Q: What is the target?

A: Anthranilate 1,2-dioxygenase from Alcaligenaceae, possibly just one domain of it.

Target sequence: MHPAHADVVHFLTRYADALDDGRVDDWVDFFDDDGIYQVTTRENEAAHYPVGIVYCEGRGMLLDRIKALKIANIYESHVYCHINGQPTILQDVDGVLTVRSNFVVYRTMYDGRAELFATGKYRDVIRRDGAGLRFQERRAVVDSRRIDTLLVFPI

Q: The starting minibinder is: RVYTKEEMEKILDEFYEKLPEEQKELFEELKEELFKEVERKGKFDAYFQAAYLVASDFFPITMEEFEKFVEKLQ

The two are predicted to dock like this:
Amino acid sequence: MHPAHADVVHFLTRYADALDDGRVDDWVDFFDDDGIYQVTTRENEAAHYPVGIVYCEGRGMLLDRIKALKIANIYESHVYCHINGQPTILQDVDGVLTVRSNFVVYRTMYDGRAELFATGKYRDVIRRDGAGLRFQERRAVVDSRRIDTLLVFPI
Amino acid sequence: RVYTKEEMEKILDEFYEKLPEEQKELFEELKEELFKEVERKGKFDAYFQAAYLVASDFFPITMEEFEKFVEKLQ
Repeated sequence: MHPAHADVVHFLTRYADALDDGRVDDWVDFFDDDGIYQVTTRENEAAHYPVGIVYCEGRGMLLDRIKALKIANIYESHVYCHINGQPTILQDVDGVLTVRSNFVVYRTMYDGRAELFATGKYRDVIRRDGAGLRFQERRAVVDSRRIDTLLVFPI
Repeated sequence: RVYTKEEMEKILDEFYEKLPEEQKELFEELKEELFKEVERKGKFDAYFQAAYLVASDFFPITMEEFEKFVEKLQ
């Protein structure tokens, strides 16, 4: 077991909890200032397209996305629930961790119906230092090729 | 400044034309769904933000850069 495994589990749990609780303002602080957030599909990844469905590079773009979501009020009618698999630390280079995990996200609609929203794998690059853990990159590779308007909400 | 639906559709057509053919259908679906959601919620002053979300899903662009692009085409 990699010595950072428990810390990674805790970090990823805090991330999921923040999103599932609707604390969207916390989201940006999980990332380095240069951090990358990307959502893509299996099909896009296999086709080697340069940009996925969602691509944010740097704190400014991450903040811009949250500001837009809040002003347009697109996200508030649903509740999300992340169910993450155990993470695997694939590589550790001077405290920069390459991490893979499975995810399932359920969405509970305003009328109380819960439905499968997304399944896939996270491909994470996490920097570990004295201040804790932050994403250098979180790439969500979604199994479904279908666009859903609520993919604009972070996963 | 409040941008109209028509102004934002014109802007998004510029981004649409730059996409790989395989992504164009996805772009249009996202645009239609986000604009419909904005309209359904009565947020007729939020087309800029919806359009930004559409563009930023496919292109690495800040809101400041997007707004400058919008102003240039006015």

Where does it sit?

A: Mainly on the target's helix around D64 to A72, its strand at I53 to Y55, and nearby loops. The structures and binding effects discussed here are all computed, not measured. Each design mutates the incumbent, the best binder so far, and is compared with it.

Q: What verdict would you give M63Y?

A: Unfavourable; predicted binding goes down. Binder M63, in helix 4, lies against target D64 and A68, and its backbone hydrogen-bonds to D64. With tyrosine, no reliable complex emerges, perhaps because the rigid ring fits poorly there.

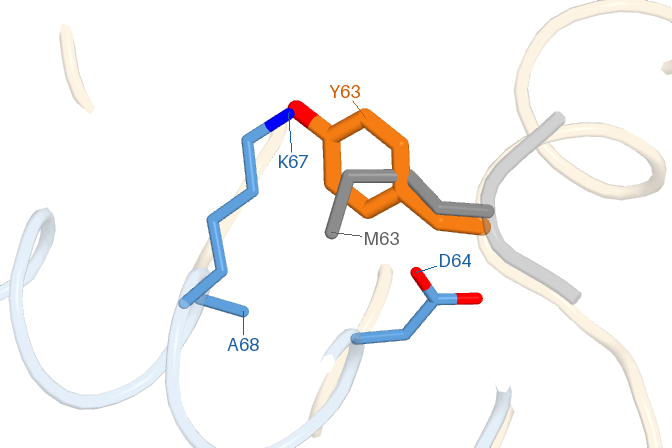
M63Y beside target D64, K67 and A68, with the old side chain gray, the new one orange and target residues blue. Dashes in these pictures mark polar contacts in a single prediction; the description keeps to bonds found in a majority of the models.

Q: Is the A46F, D57E, F58Y variant worth synthesizing, if I want one predicted to bind more tightly?

A: No, it is predicted to bind more weakly. Binder A46 touches target A72, while D57 pairs backbones with target V54 and forms a salt bridge with R65. All three side chains grow and the placement becomes uncertain, so crowding is plausible but the culprit unclear.

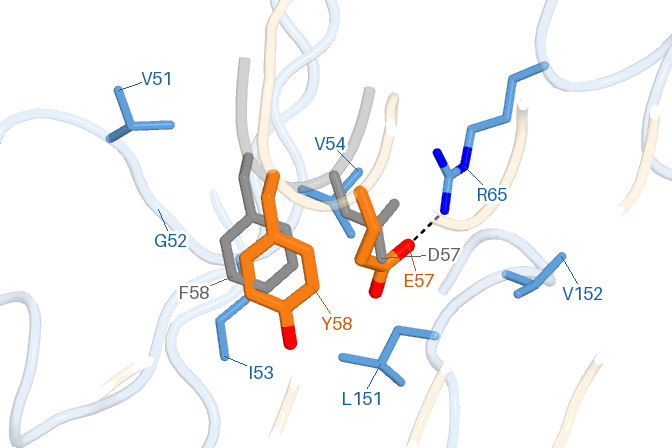
D57E and F58Y near target I53, V54 and R65.

Q: What's the likely effect of Q23Y, E25D and D57S?

A: A predicted gain in binding, making this the incumbent. In helix 2, binder Y23 trades glutamine's hydrogen bond to the target V51 backbone for one to N44, and rests against target Y49. Binder S57 keeps the V54 pairing and hydrogen-bonds to R65 in place of the salt bridge. Position 25 makes no lasting contact. The credit can't be divided.

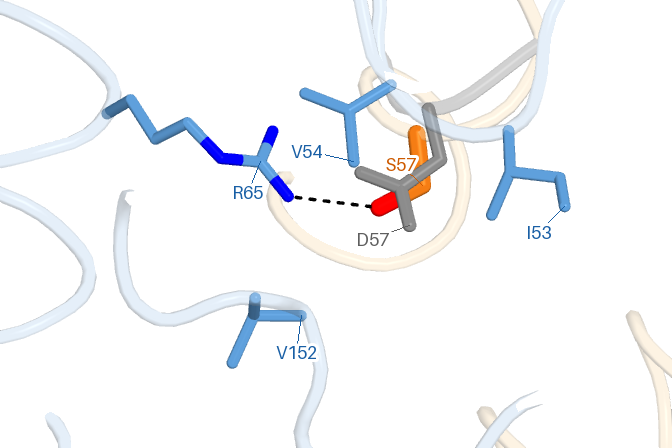
D57S near target V54 and R65.

Q: Does A46L hurt binding?

A: Yes, in the prediction. Alanine in this binder loop only grazes target I71 and A72, whereas leucine presses against both. The added contact doesn't explain the loss.

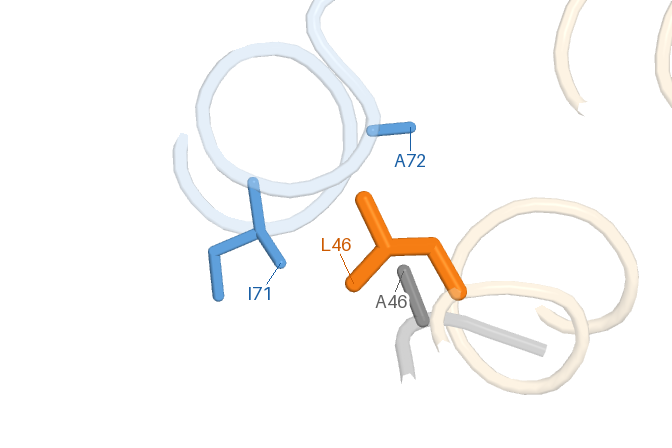
A46L beside target I71 and A72.

Q: E37D, K43Y and F58I would impair recognition. True?

A: True, as modelled. Binder Y43 gains a hydrogen bond to target N73, and I58 meets V51. But binder E37 lay against target I74, and the shorter aspartate sits near E76, where like charges may repel. Binder Y23 also loses its bond to target N44.

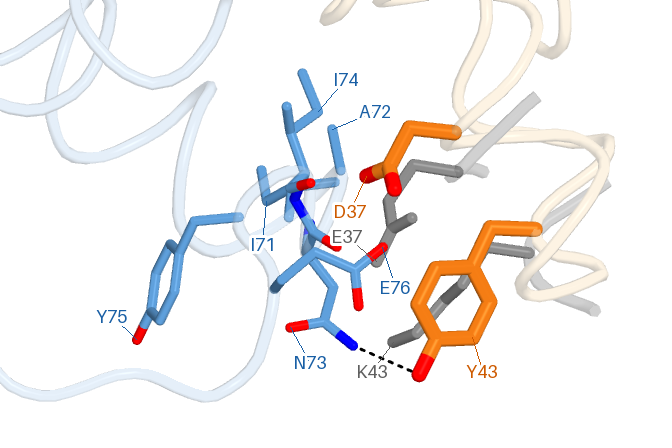
K43Y and E37D near target N73, I74 and E76.

Q: How does L26M, V38L, M63L stack up against the incumbent?

A: Ahead on predicted binding, so it takes over. Binder M26 and L38 settle against target I53 and A72 respectively, which their predecessors only brushed. Binder L63 keeps the backbone bond to target D64. Longer nonpolar side chains on helix 2 may fill gaps, though no mutation is isolated.

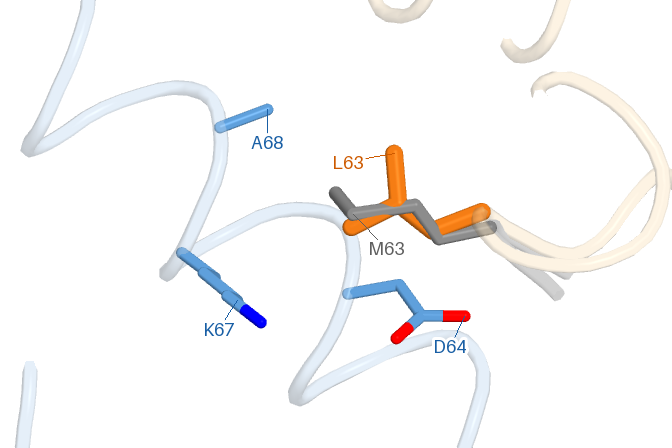
M63L beside target D64, K67 and A68.

Q: What's your verdict on Y23K, S57K and P60L?

A: Very unfavourable; predicted binding falls sharply, with no dependable binding mode. The binder gives up the ring against target Y49 and the proline against Y55. Lysine at 57 also brings positive charge toward target R65, a possible repulsion.

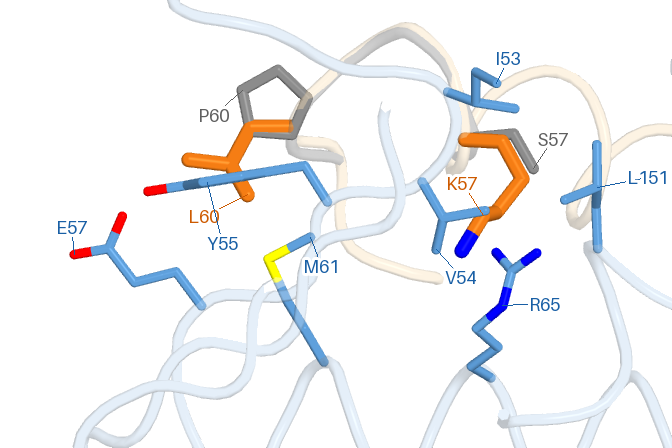
S57K and P60L laid onto the earlier pose, near target V54, Y55 and R65.

Q: Is E37D, F58W, I61H worth making?

A: No, it is expected to bind far worse, and its position is unresolved. Binder E37 loses length where it meets target I74. F58 and I61 only skim the target, at V51 to I53 and at M61, so their contacts explain little.

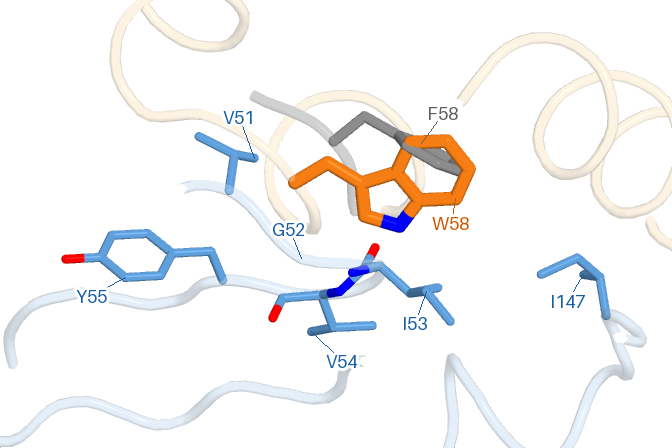
F58W laid onto the earlier pose, near target V51, G52 and I53.

Q: What should I expect from R40V, Y52K and S56F?

A: A large predicted loss in binding, with no trustworthy complex. In the incumbent, R40 reaches target S77 and Y110, Y52 covers D64 and A68, and S56 hydrogen-bonds to R65. Valine and phenylalanine side chains cannot hydrogen-bond, and the latter may crowd R65.

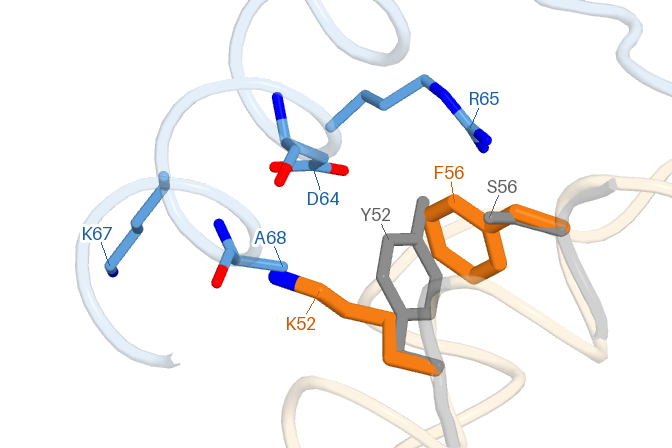
S56F and Y52K laid onto the earlier pose, near target D64, R65 and A68.

Q: Do Y23M, M26I and L30V hurt?

A: Yes, predicted binding drops. Methionine at 23 loses tyrosine's bond to target N44 and only skims target Y49. Binder I26 and V30 both turn to target I147, leaving I53 and V152. Losing the ring and its hydroxyl may contribute.

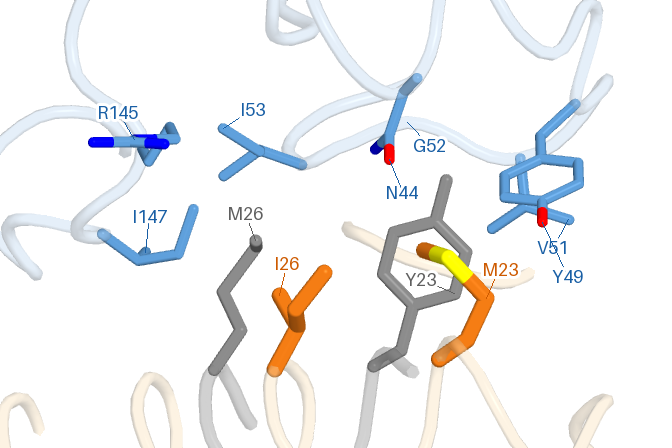
Y23M and M26I near target N44, Y49, I53 and I147.

Q: Q49Y would impair recognition. True?

A: Not true; predicted recognition improves, and this becomes the incumbent. Binder position 49, in helix 3, lies on target A68 and I71 both before and after. A broad ring probably covers that nonpolar patch better than an amide. Binder E37 also gains a hydrogen bond to target S77.

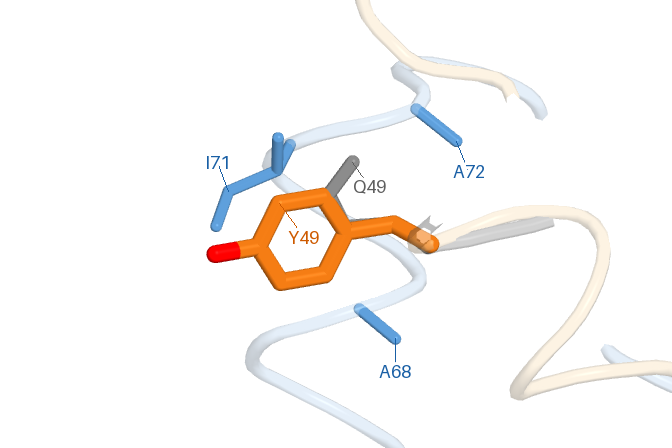
Q49Y against target A68 and I71.

Q: How does E29K, L30I, Y49F compare with the incumbent?

A: Behind it on predicted binding. Binder K29 gains a salt bridge to target D148, I30 remains marginal, and F49 still covers target A68 and I71. The missing hydroxyl could matter, but these contacts don't account for the decline.

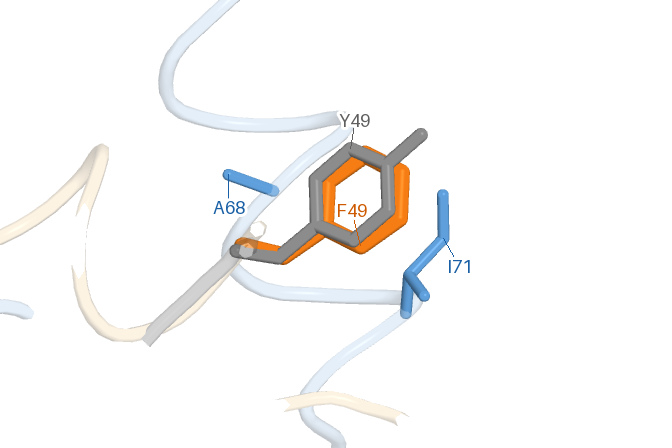
Y49F against target A68 and I71.

Q: Your verdict on L30G, L38M and S57D?

A: Neutral; predicted binding is about flat, and the incumbent stays. Binder G30 sheds only faint contacts, M38 loosens against target A72, and D57 restores the R65 salt bridge while keeping the V54 pairing. Gains and losses may cancel.

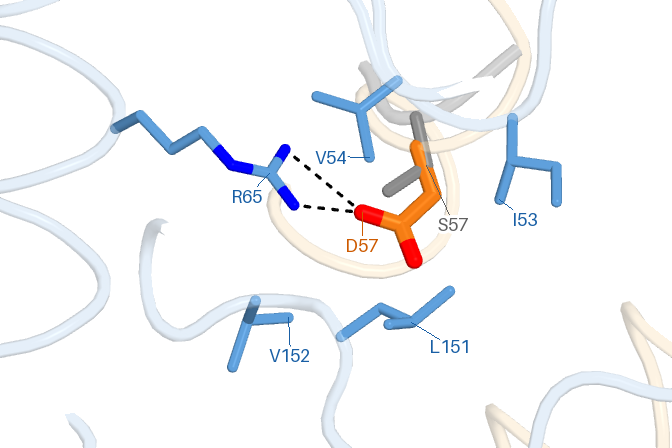
S57D near target V54 and R65.

Q: Is L30Y, R40M, L63F worth synthesizing?

A: No, it is predicted to bind much worse. Binder Y30 gains packing around target I147 to T149 and a bond to the D148 backbone, while M40 and F63 keep their predecessors' partners. The contacts leave the loss unexplained, although a ring at 63 also fared poorly in M63Y.

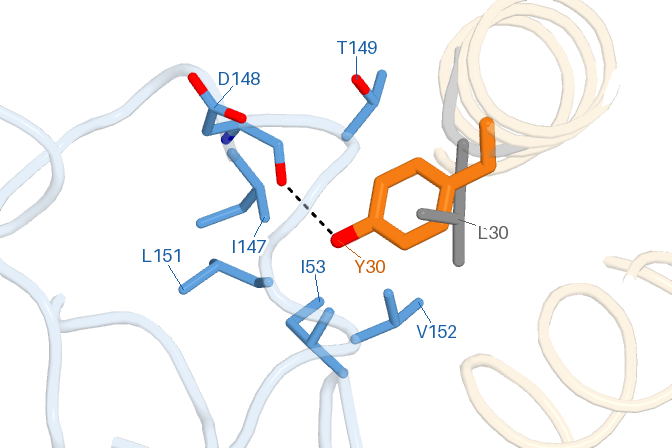
L30Y near target I147, D148, T149 and V152.

Q: What's the likely effect of M26L, Y49Q and S57D?

A: A steep loss in computed binding. All three restore starting residues. Binder L26 keeps target I147 but loses I53, Q49 removes the ring from A68 and I71, and D57 bridges to R65 but loses the V54 backbone bond. Aspartate was tolerated in the level design, so the other reversions look more suspect.

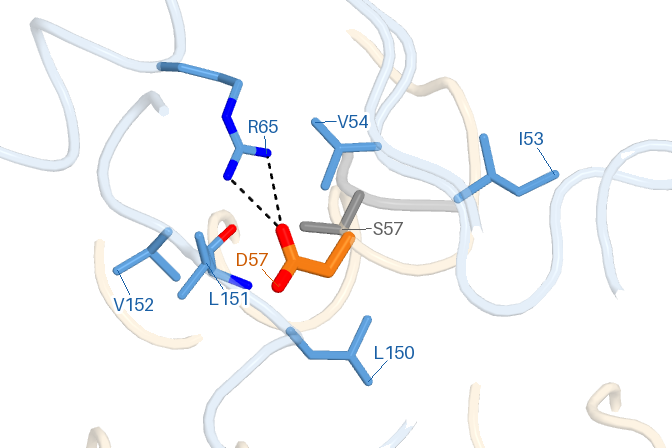
S57D beside target I53, V54 and R65.

Q: Do Y23V, M26N and T62L hurt binding?

A: Yes, badly, as computed. Binder V23 loses tyrosine's hold on target N44, Y49 and V51, polar N26 loses I53, and L62 makes no lasting contact. The binder shifts, and its L63 leaves target D64, suggesting that helix 2 helps position the whole interface.

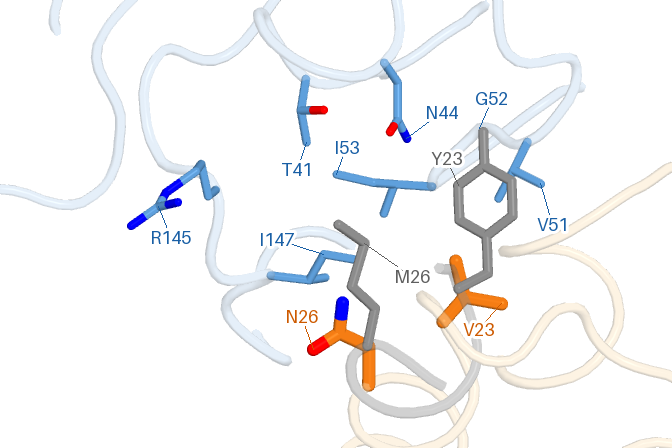
M26N and Y23V near target N44, V51, I53 and I147.

Q: Y49V would impair recognition. True?

A: True, and severely, in the prediction. Binder Y49 covers target A68 and I71, but valine yields no convincing complex. Being nonpolar seems insufficient; valine probably lacks the reach of tyrosine or even glutamine.

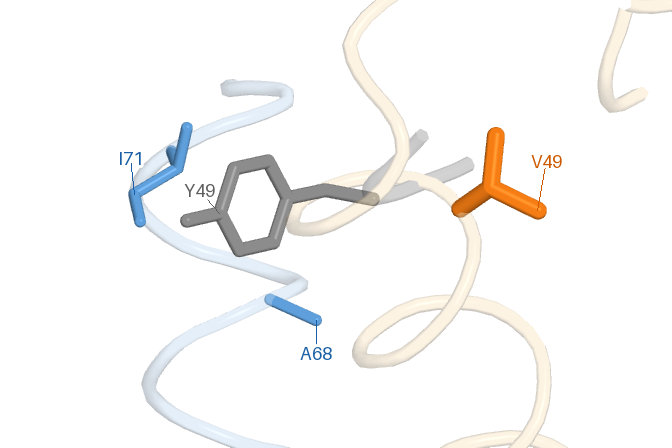
Y49V laid onto the earlier pose, near target A68 and I71.

Q: How does L34M, F58L, P60Q stack up?

A: Far behind on predicted binding. Binder M34 keeps target I74 and V152 but loses T149, L58 stays peripheral, and Q60 still meets Y55. Such small contact changes hardly explain it; losing proline may loosen the binder's loop.

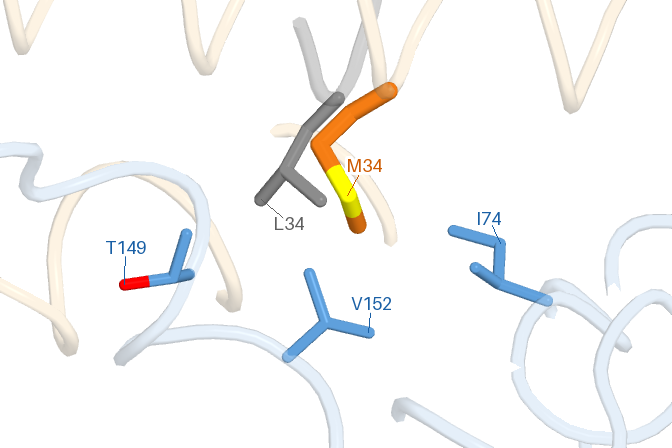
L34M near target I74, T149 and V152.

Q: And your verdict on M26T, L53F and F58W?

A: Very unfavourable; predicted binding drops steeply. Binder T26 loses target I53, though W58 now touches it. Binder L53 nestles among target R65, A68, L69 and V152, and phenylalanine loses A68, perhaps because it is the wrong shape for that hollow.

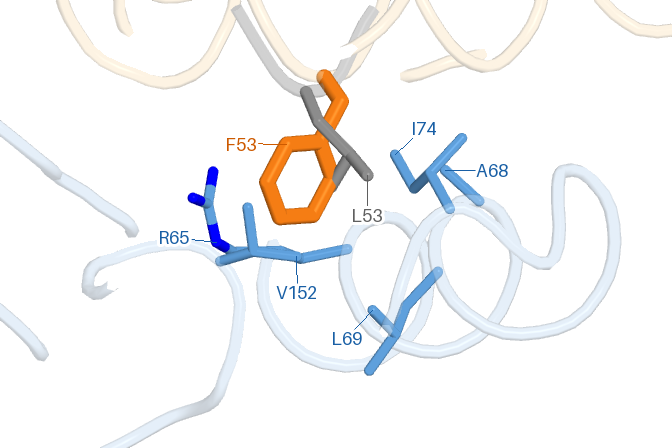
L53F among target R65, A68, L69 and V152.

Q: Which design is best overall?

A: The one carrying Q23Y, E25D, L26M, V38L, Q49Y, D57S and M63L, predicted to bind far better than the start, with a confidently modelled interface.

Final sequence: RVYTKEEMEKILDEFYEKLPEEYKDMFEELKEELFKELERKGKFDAYFYAAYLVASSFFPITLEEFEKFVEKLQ

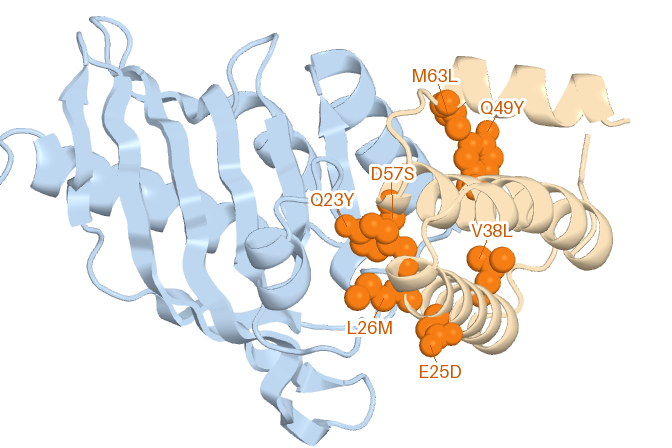
The final complex, with the target pale blue, the binder pale orange and side chains that differ from the start as orange spheres.

Q: What does this target want from a binder?

A: The predictions favour tyrosine at binder position 49, over target A68 and I71, the only gain traced to a single mutation. Evidence from combined mutations supports tyrosine at 23 for target N44 and Y49, methionine at 26 for I53 and I147, and leucines at 34, 38 and 53 for the nonpolar surface around L69, A72, I74 and V152.

Small polar residues at binder 56 and 57 suit target R65, with the backbone of 57 pairing with V54. The best design also keeps Y52 and L63 against target D64, P60 against Y55, and E37, R40 and K41 along the target's loops.

The predictions disfavour rings at binder 63, leucine at 46 and valine at 49. Less certainly, they argue against aspartate at 37 and long or bulky side chains at 56 and 57. Extra contacts alone do not ensure better predicted binding.